# Reading the interface of a minibinder for HxlR

The target is the bacterial HTH-type transcriptional activator HxlR.

Target sequence: MEKIEKIEPNLCKIDDGLDTLTGKWKLPILLHIMKNGTMRFSDLTRAIPAITQKMLTKNLRELEEDDLISRFSYPTIPPKVEYSLTEHGKELELIIDALHEWGIKHREHIMKLFENKM

Starting binder sequence: SNAKKLAKRLLKILDDLVENYEKTGDLDKAKKGFKEAVEKLSKEGYPIIAQLALWTGNMFVEEVEKYQ

Modelled complex:
Amino acid sequence: MEKIEKIEPNLCKIDDGLDTLTGKWKLPILLHIMKNGTMRFSDLTRAIPAITQKMLTKNLRELEEDDLISRFSYPTIPPKVEYSLTEHGKELELIIDALHEWGIKHREHIMKLFENKM
Amino acid sequence: SNAKKLAKRLLKILDDLVENYEKTGDLDKAKKGFKEAVEKLSKEGYPIIAQLALWTGNMFVEEVEKYQ
């Protein structure tokens, strides 16, 4: 956990921020890579059907820039590109799990509130 | 561990976002208070954790907006 505070994310991208579409995909992407250990681009598009390829590319680049994932090209035939958690990404696992469970709980809560029609 | 303590702190910040919205019905005001708490995390040396908290709070905000 000590290494978490040494990672310097791009704070210029913490904007008005809570309603930006750019931010909503990073946690789901991290969760899938954390669960599967290693994933290709196509694996992620299948796992997150609502994300566009443009948004996936953008978010993967930003996660790599923040040192949460690494991109690896295997010298196979045909060549294979995969994404996995960095050491810093793995150190966040407990926090990422907790945040995911929180998100699920409150999504269901919001749905129930609006089922009662105000 | 430090990870568990930090997770509990993050969950408290997120729970406050929800609670403030439920008390006031004012999503913009709740977002403002949440943003301030997240910025404090960043200033304390947890900028990646602050960014993850921000992304997670966005999930809640988007669900609220979906039903408004």
């Amino acid at each position: 956990m000590e290494k978490i505070e040494k990672i310097e994310p791009n704070l210029c991208k913490i904007d008005d921020g809570l309603d930006t579409l750019t931010g909503k995909w990073k946690l789901p992407i991290l969760l899938h890579i954390m669960k599967n250990g290693t994933m290709r681009f196509s694996d992620l598009t299948r796992a997150i059907p609502a994300i566009t390829q443009k948004m996936l590319t953008k978010n993967l680049r930003e996660l790599e820039e923040d040192d949460l994932i690494s991109r690896f090209s295997y010298p196979t035939i045909p060549p294979k590109v995969e994404y996995s958690l960095t050491e810093h990404g793995k150190e966040l696992e407990l926090i990422i799990d907790a945040l995911h469970e929180w998100g699920i709980k409150h999504r269901e809560h919001i749905m129930k509130l609006f089922e009662n029609k105000m | 561990s430090n990870a568990k303590k930090l997770a509990k702190r993050l969950l408290k910040i997120l729970d406050d976002l929800v609670e403030n919205y439920e008390k006031t019905g004012d999503l913009d005001k709740a977002k403002k208070g949440f943003k301030e708490a997240v910025e404090k995390l960043s200033k304390e040396g947890y900028p990646i954790i602050a960014q993850l908290a921000l992304w997670t709070g966005n999930m809640f905000v988007e669900e609220v907006e979906k039903y408004q």

Every structure here is modelled, and every effect on binding is a prediction rather than a measurement.

## The contacts around target H109 and L18

Would E22→M + A53→K be preferred over the starting binder, our working design? No, the working design is predicted to bind far better. Binder E22, on helix 1, hydrogen-bonds to target H109, while A53, on helix 3, has no stable partner on the target. The variant cannot be placed reliably. Methionine gives up the polar group, and lysine may crowd a space suited to alanine, but the two effects cannot be separated.

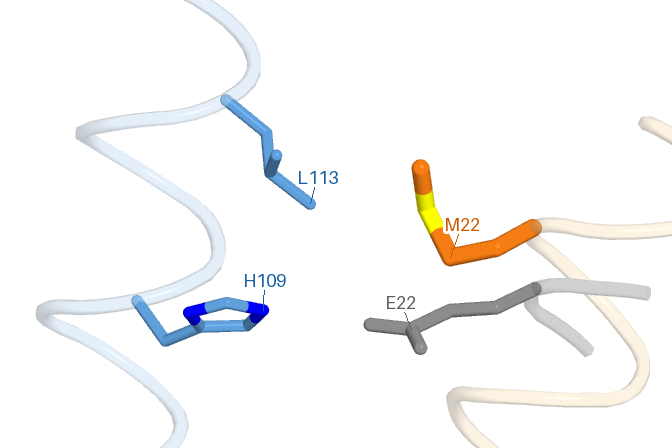
E22→M near target H109 and L113, with the old side chain in gray, the new one in orange and target residues in blue. Dashes in these pictures mark polar contacts in a single prediction; the text counts only contacts that most of the models share.

What would you expect from V61→M alone? Expect roughly unchanged binding. Binder V61, on helix 3, only grazes target L18, and the longer methionine finds no lasting contact. Little seems to be at stake here, and valine stays.

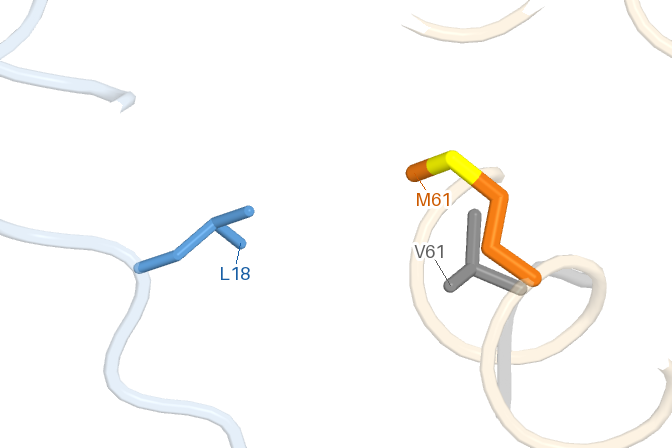
V61→M beside target L18.

Is K31→L + N58→E + Y67→N likely to gain or lose affinity? Likely neither; predicted affinity holds. On binder helix 2, position 31 trades target L18 and a salt bridge with D19 for packing on I14. On helix 3, position 58 gives up L18 and hydrogen bonds to the backbone of target G17 and T20, resting instead on C12. Binder N67 loses the tyrosine's contacts with target I110, M111 and F114. The binder shifts and makes new contacts elsewhere, which may offset these losses. The working design stays.

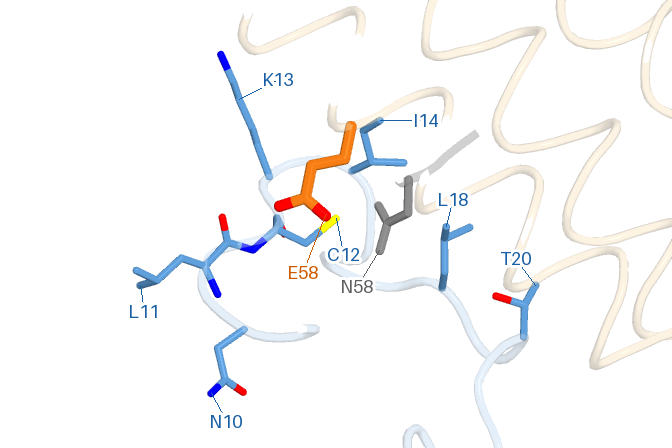
N58→E among target C12, I14, L18, T20 and their neighbours.

## Helix 1 and target W102

Would the small trim L14→V be preferred for engaging the target? No, the working design binds better in the prediction. Binder L14 lies against target W102, and with valine there is no dependable pose. Valine is shorter and less comfortable in a helix, so it may both fall short of the ring and unsettle helix 1.

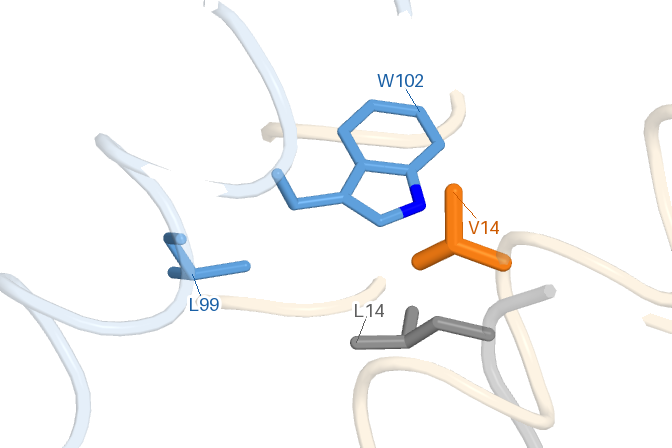
L14→V beside target L99 and W102.

What would you expect if A3→G + L14→P were applied? Expect weaker binding. Binder A3 only brushes target L94 and I95, whereas L14 supplies packing against W102. No reliable complex emerges. Glycine and proline both tend to destabilize helices, and losing leucine is already costly on its own, so position 14 is the likelier cause. Neither replacement is kept.

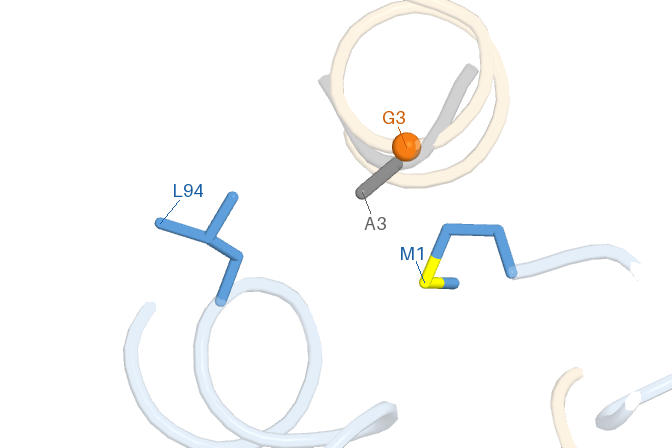
A3→G near target M1 and L94, with the variant laid onto the earlier design's pose.

## Helix 3 and the loop before it

Does L54→T stand to gain or lose affinity? Probably neither, according to the prediction. Binder L54 touches target I14 and L18, and threonine keeps only I14. The binder shifts, and its Y67 leaves target M111. A smaller, more polar side chain appears tolerable at 54, but leucine stays.

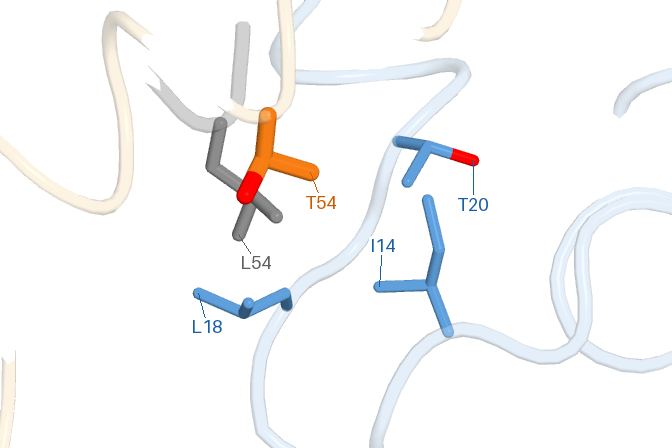
L54→T beside target I14, L18 and T20.

Would the deeper cut L54→A be preferred over the working design? No; neither is predicted to bind better. Alanine barely reaches target L18, and binder Y67 again loses M111. Together, these two designs suggest that leucine's packing contributes little in this pose. The working design is unchanged.

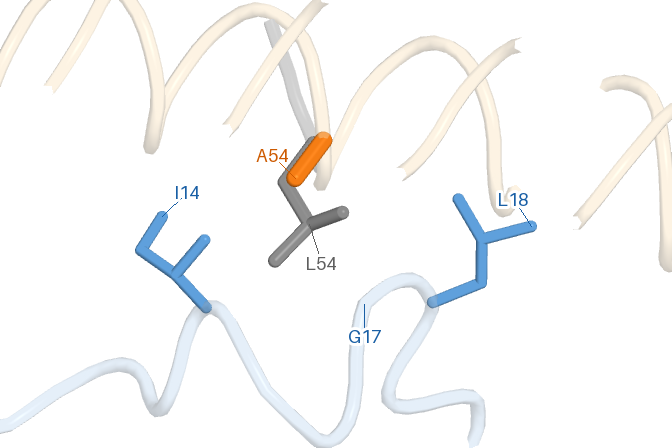
L54→A beside target I14, G17 and L18.

What should we expect from Y46→N + I48→L? Expect about the same binding. In the binder's loop, Y46 rests on target E5, a contact asparagine does not maintain. At the start of helix 3, position 48 moves from target I7 to D66 and L68. These contacts with the target's N-terminal stretch thus look dispensable or exchangeable. The pair is not carried forward.

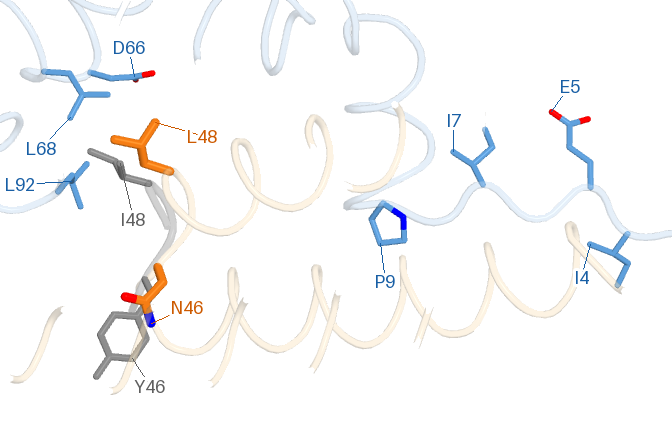
I48→L + Y46→N with target residues including E5, I7, D66 and L68.

Is E22→H + E65→R + Y67→W likely to gain or lose affinity? Likely neither; computed affinity holds. Binder R65 forms a new salt bridge with target D19, and W67 covers target I110, M111 and F114 as tyrosine does. On helix 1, H22 loses the hydrogen bond to target H109. Gains and losses may cancel, or each may be small, and the working design stays.

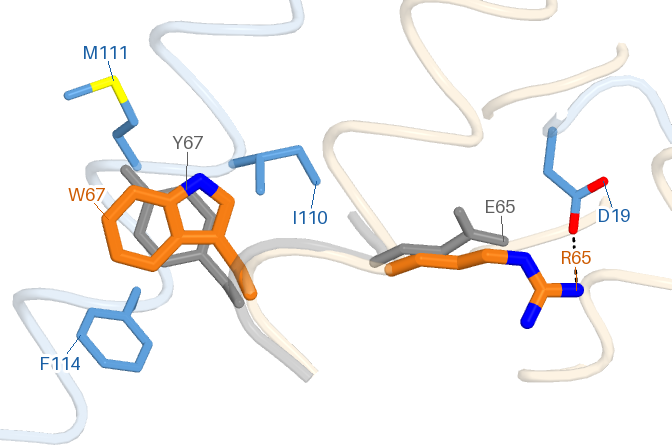
Y67→W + E65→R with target D19, I110, M111 and F114.

Would T56→P + F60→Y + V64→L be preferred for engaging the target? Yes, it is predicted to bind better, and it becomes the working design. These helix 3 positions keep their target partners: L99 and W102 for 56, W102 and I110 for 60, and I110 for 64.

What changes is the pose. Binder A3, I49 and W55 gain packing on target I95, L92 and I96, respectively, while the E22 hydrogen bond to target H109 and the E63 salt bridge to target R107 disappear. Proline may bend the helix and improve the hydrophobic fit, but no single replacement can take the credit.

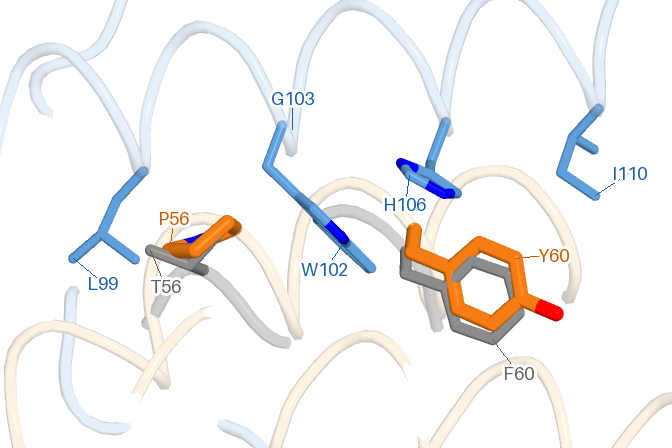
T56→P + F60→Y near target L99, W102, H106 and I110, with the old binder laid onto the new pose.

## The target helices around W102 and K24

What would you expect from A3→M + D15→L + E22→T, all on helix 1? Expect much weaker binding. Binder M3 adds target L92 to its contact with I95, and T22 loses only a glancing touch on target H109. Leucine at 15, however, cannot accept aspartate's hydrogen bond from target W102. That loss is a plausible cause, though the pose also shifts and the replacements come together. All are dropped.

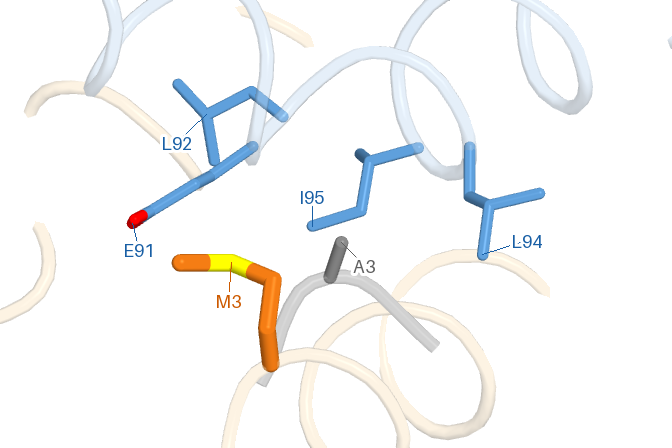
A3→M among target E91, L92, L94 and I95.

Should Q51→K + W55→F raise or lower affinity? Likely neither; modelled affinity holds. On binder helix 3, W55 contacts target I7, L11, I96 and H100, whereas phenylalanine settles on K24, L27 and P28. Binder K51 loses glutamine's hydrogen bonds to target T22 and the backbone of G23. New packing may balance lost polar contacts, and the pair is not kept.

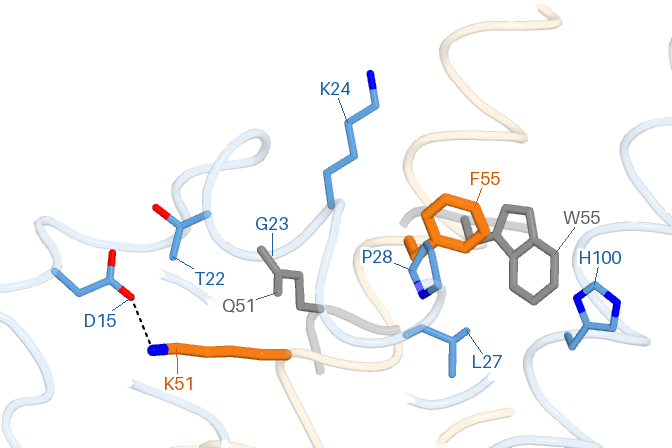
W55→F + Q51→K with target residues including T22, G23, K24, L27, P28 and H100.

Would D15→F + E22→S + L54→F be preferred over the working design? No, the working design is predicted to bind far better. There, binder D15 hydrogen-bonds to target W102, E22 skims H109, and L54 lies against target C12, I14 and L18. The variant has no trustworthy pose to compare. A second large loss involving D15 points toward its hydrogen bond, although both designs also alter E22, and a bulky ring at 54 could contribute.

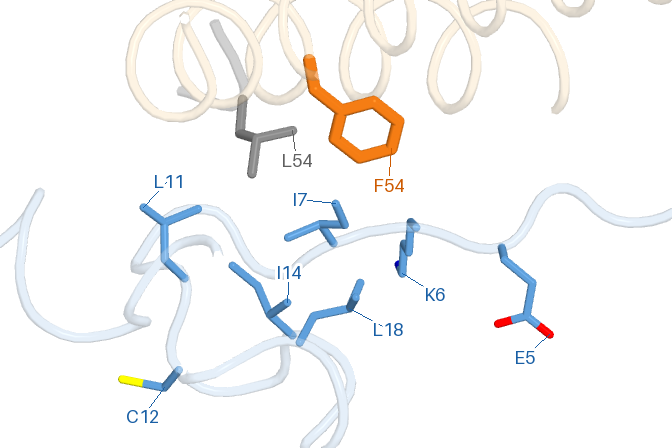
L54→F with target residues including C12, I14 and L18.

What would you expect from E63→F, late in helix 3? Expect binding to stay about level. Glutamate lies along target R107, I110 and M111, and phenylalanine retains the first two. Elsewhere, binder W55 leaves target I96 and gains K24 and P28. The added hydrophobic surface brings no evident advantage, so glutamate stays.

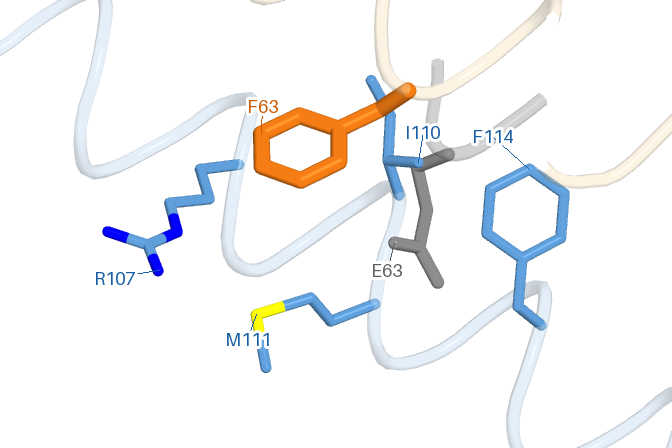
E63→F beside target R107, I110, M111 and F114.

Is E39→K + W55→F likely to gain or lose affinity? It is predicted to gain, and it becomes the working design. Position 55 leaves target I7, L11, I96 and H100 for a compact patch of K24, W25, L27 and P28, whose nonpolar surfaces should suit a phenyl ring. The pose shifts, and binder Q51 hydrogen-bonds to target K26.

On helix 2, E39 barely meets target L21 and K39 has no steady partner in this model. Since Q51→K + W55→F gives no predicted gain, the difference may lie in keeping Q51, reversing the charge at 39, or both.

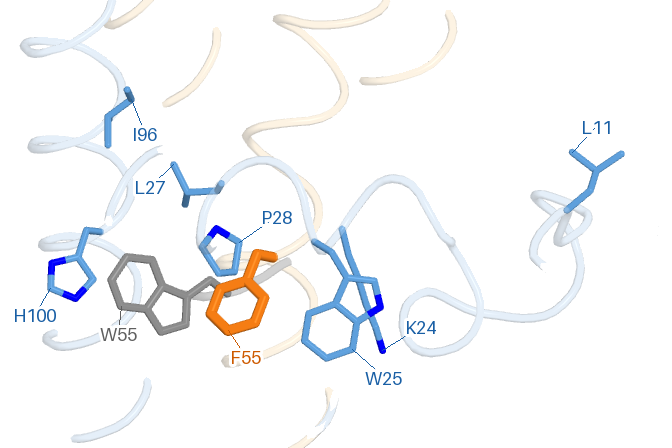
W55→F with target L11, K24, W25, L27, P28, I96 and H100.

## The middle and far end of helix 3

Would E63→W be preferred for engaging the target? No, the working design is predicted to bind better. Like phenylalanine earlier, tryptophan keeps target R107 and I110 and loses M111, but here binder M59 also loses target G103 and R107. The larger ring may displace its neighbour, or this newer pose may be less tolerant of a ring at 63.

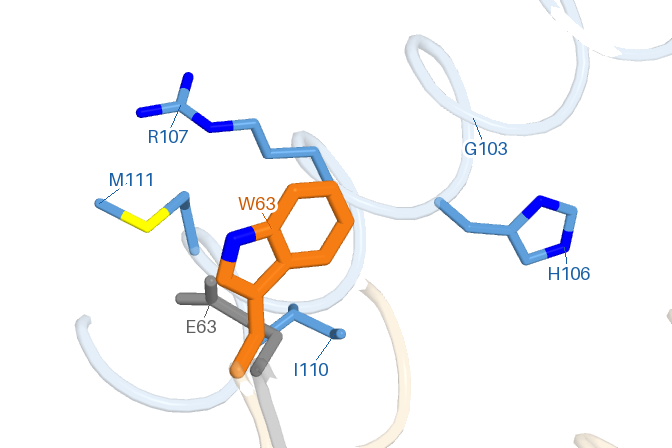
E63→W among target G103, H106, R107, I110 and M111.

What would you expect if L54→H + F55→G + L64→E were applied? Expect far weaker binding. In the working design, binder L54 covers target G23 and K24, F55 sits on K24, W25, L27 and P28, and L64 meets I110. The variant cannot be positioned with confidence. It removes the ring, makes two hydrophobic positions polar and puts glycine in a helix, any of which could hurt. The working design stays.

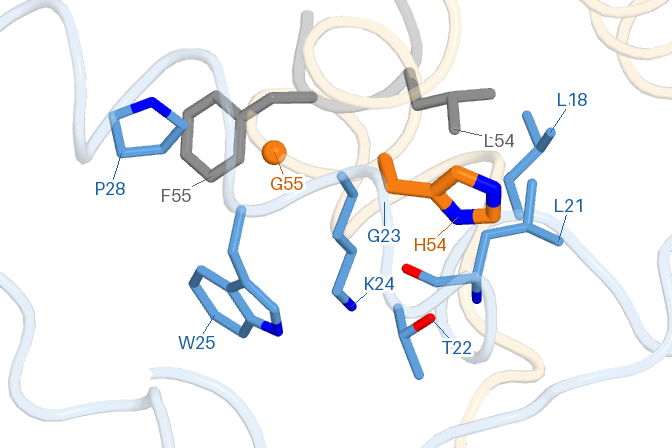
L54→H + F55→G near target G23, K24, W25 and P28, with the variant laid onto the earlier design's pose.

Does N58→L stand to gain or lose affinity? It is predicted to gain, and the replacement is kept. In the current pose, binder N58 no longer makes its original backbone hydrogen bonds and only grazes target L18 and K24. Leucine packs against K24, plausibly along the hydrocarbon part of the lysine. Binder Y60 also gains target H106, although M59 loses G103 and R107, and E63 loses M111. An underused polar side chain seems to give way to useful packing.

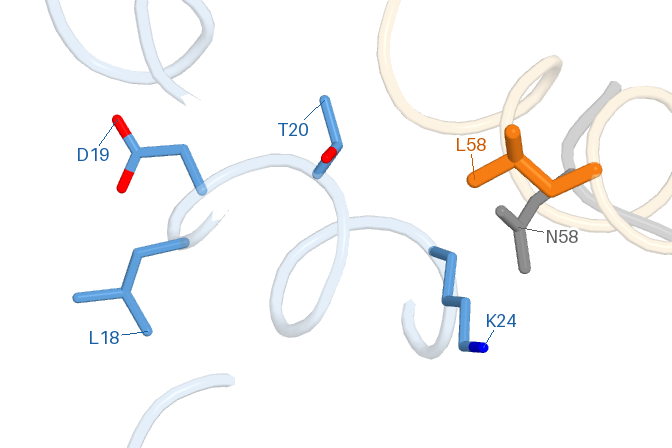
N58→L beside target L18, D19, T20 and K24.

## The whole interface

The best design overall carries E39→K + W55→F + T56→P + N58→L + F60→Y + V64→L. It is predicted to bind far better than the start, and its interface is modelled with confidence.

Final binder sequence: SNAKKLAKRLLKILDDLVENYEKTGDLDKAKKGFKEAVKKLSKEGYPIIAQLALFPGLMYVEELEKYQ

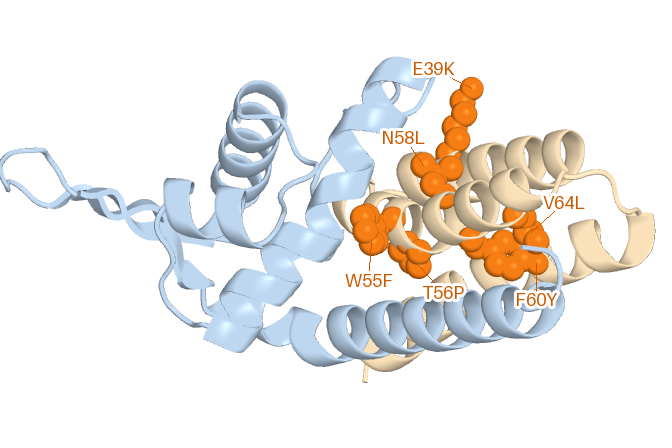
The whole final complex, with the target in pale blue, the binder in pale orange and side chains that differ from the start as orange spheres.

So what does HxlR want from a binder? The predictions favor hydrophobic cover around target W102, supplied by binder L11, L14, V18, P56 and Y60, with D15 as a hydrogen-bond acceptor. Binder Y60, L64 and Y67 extend that cover over target I110. The support for P56, Y60 and L64 applies to them as a set.

Around target K24, the predictions favor phenylalanine at 55 and leucine at 58, with L54 alongside and Q51 hydrogen-bonding to target K26. In the final model, binder K39, E62 and E63 form salt bridges with target D15, K24 and R107, respectively, though their separate worth is unknown.

The predictions argue against shortening binder L14 to valine or putting tryptophan at 63. Less directly, from combined replacements, they warn against proline at 14, lysine at 53, hydrophobic side chains at 15, and stripping the nonpolar side chains from 54, 55 and 64 together.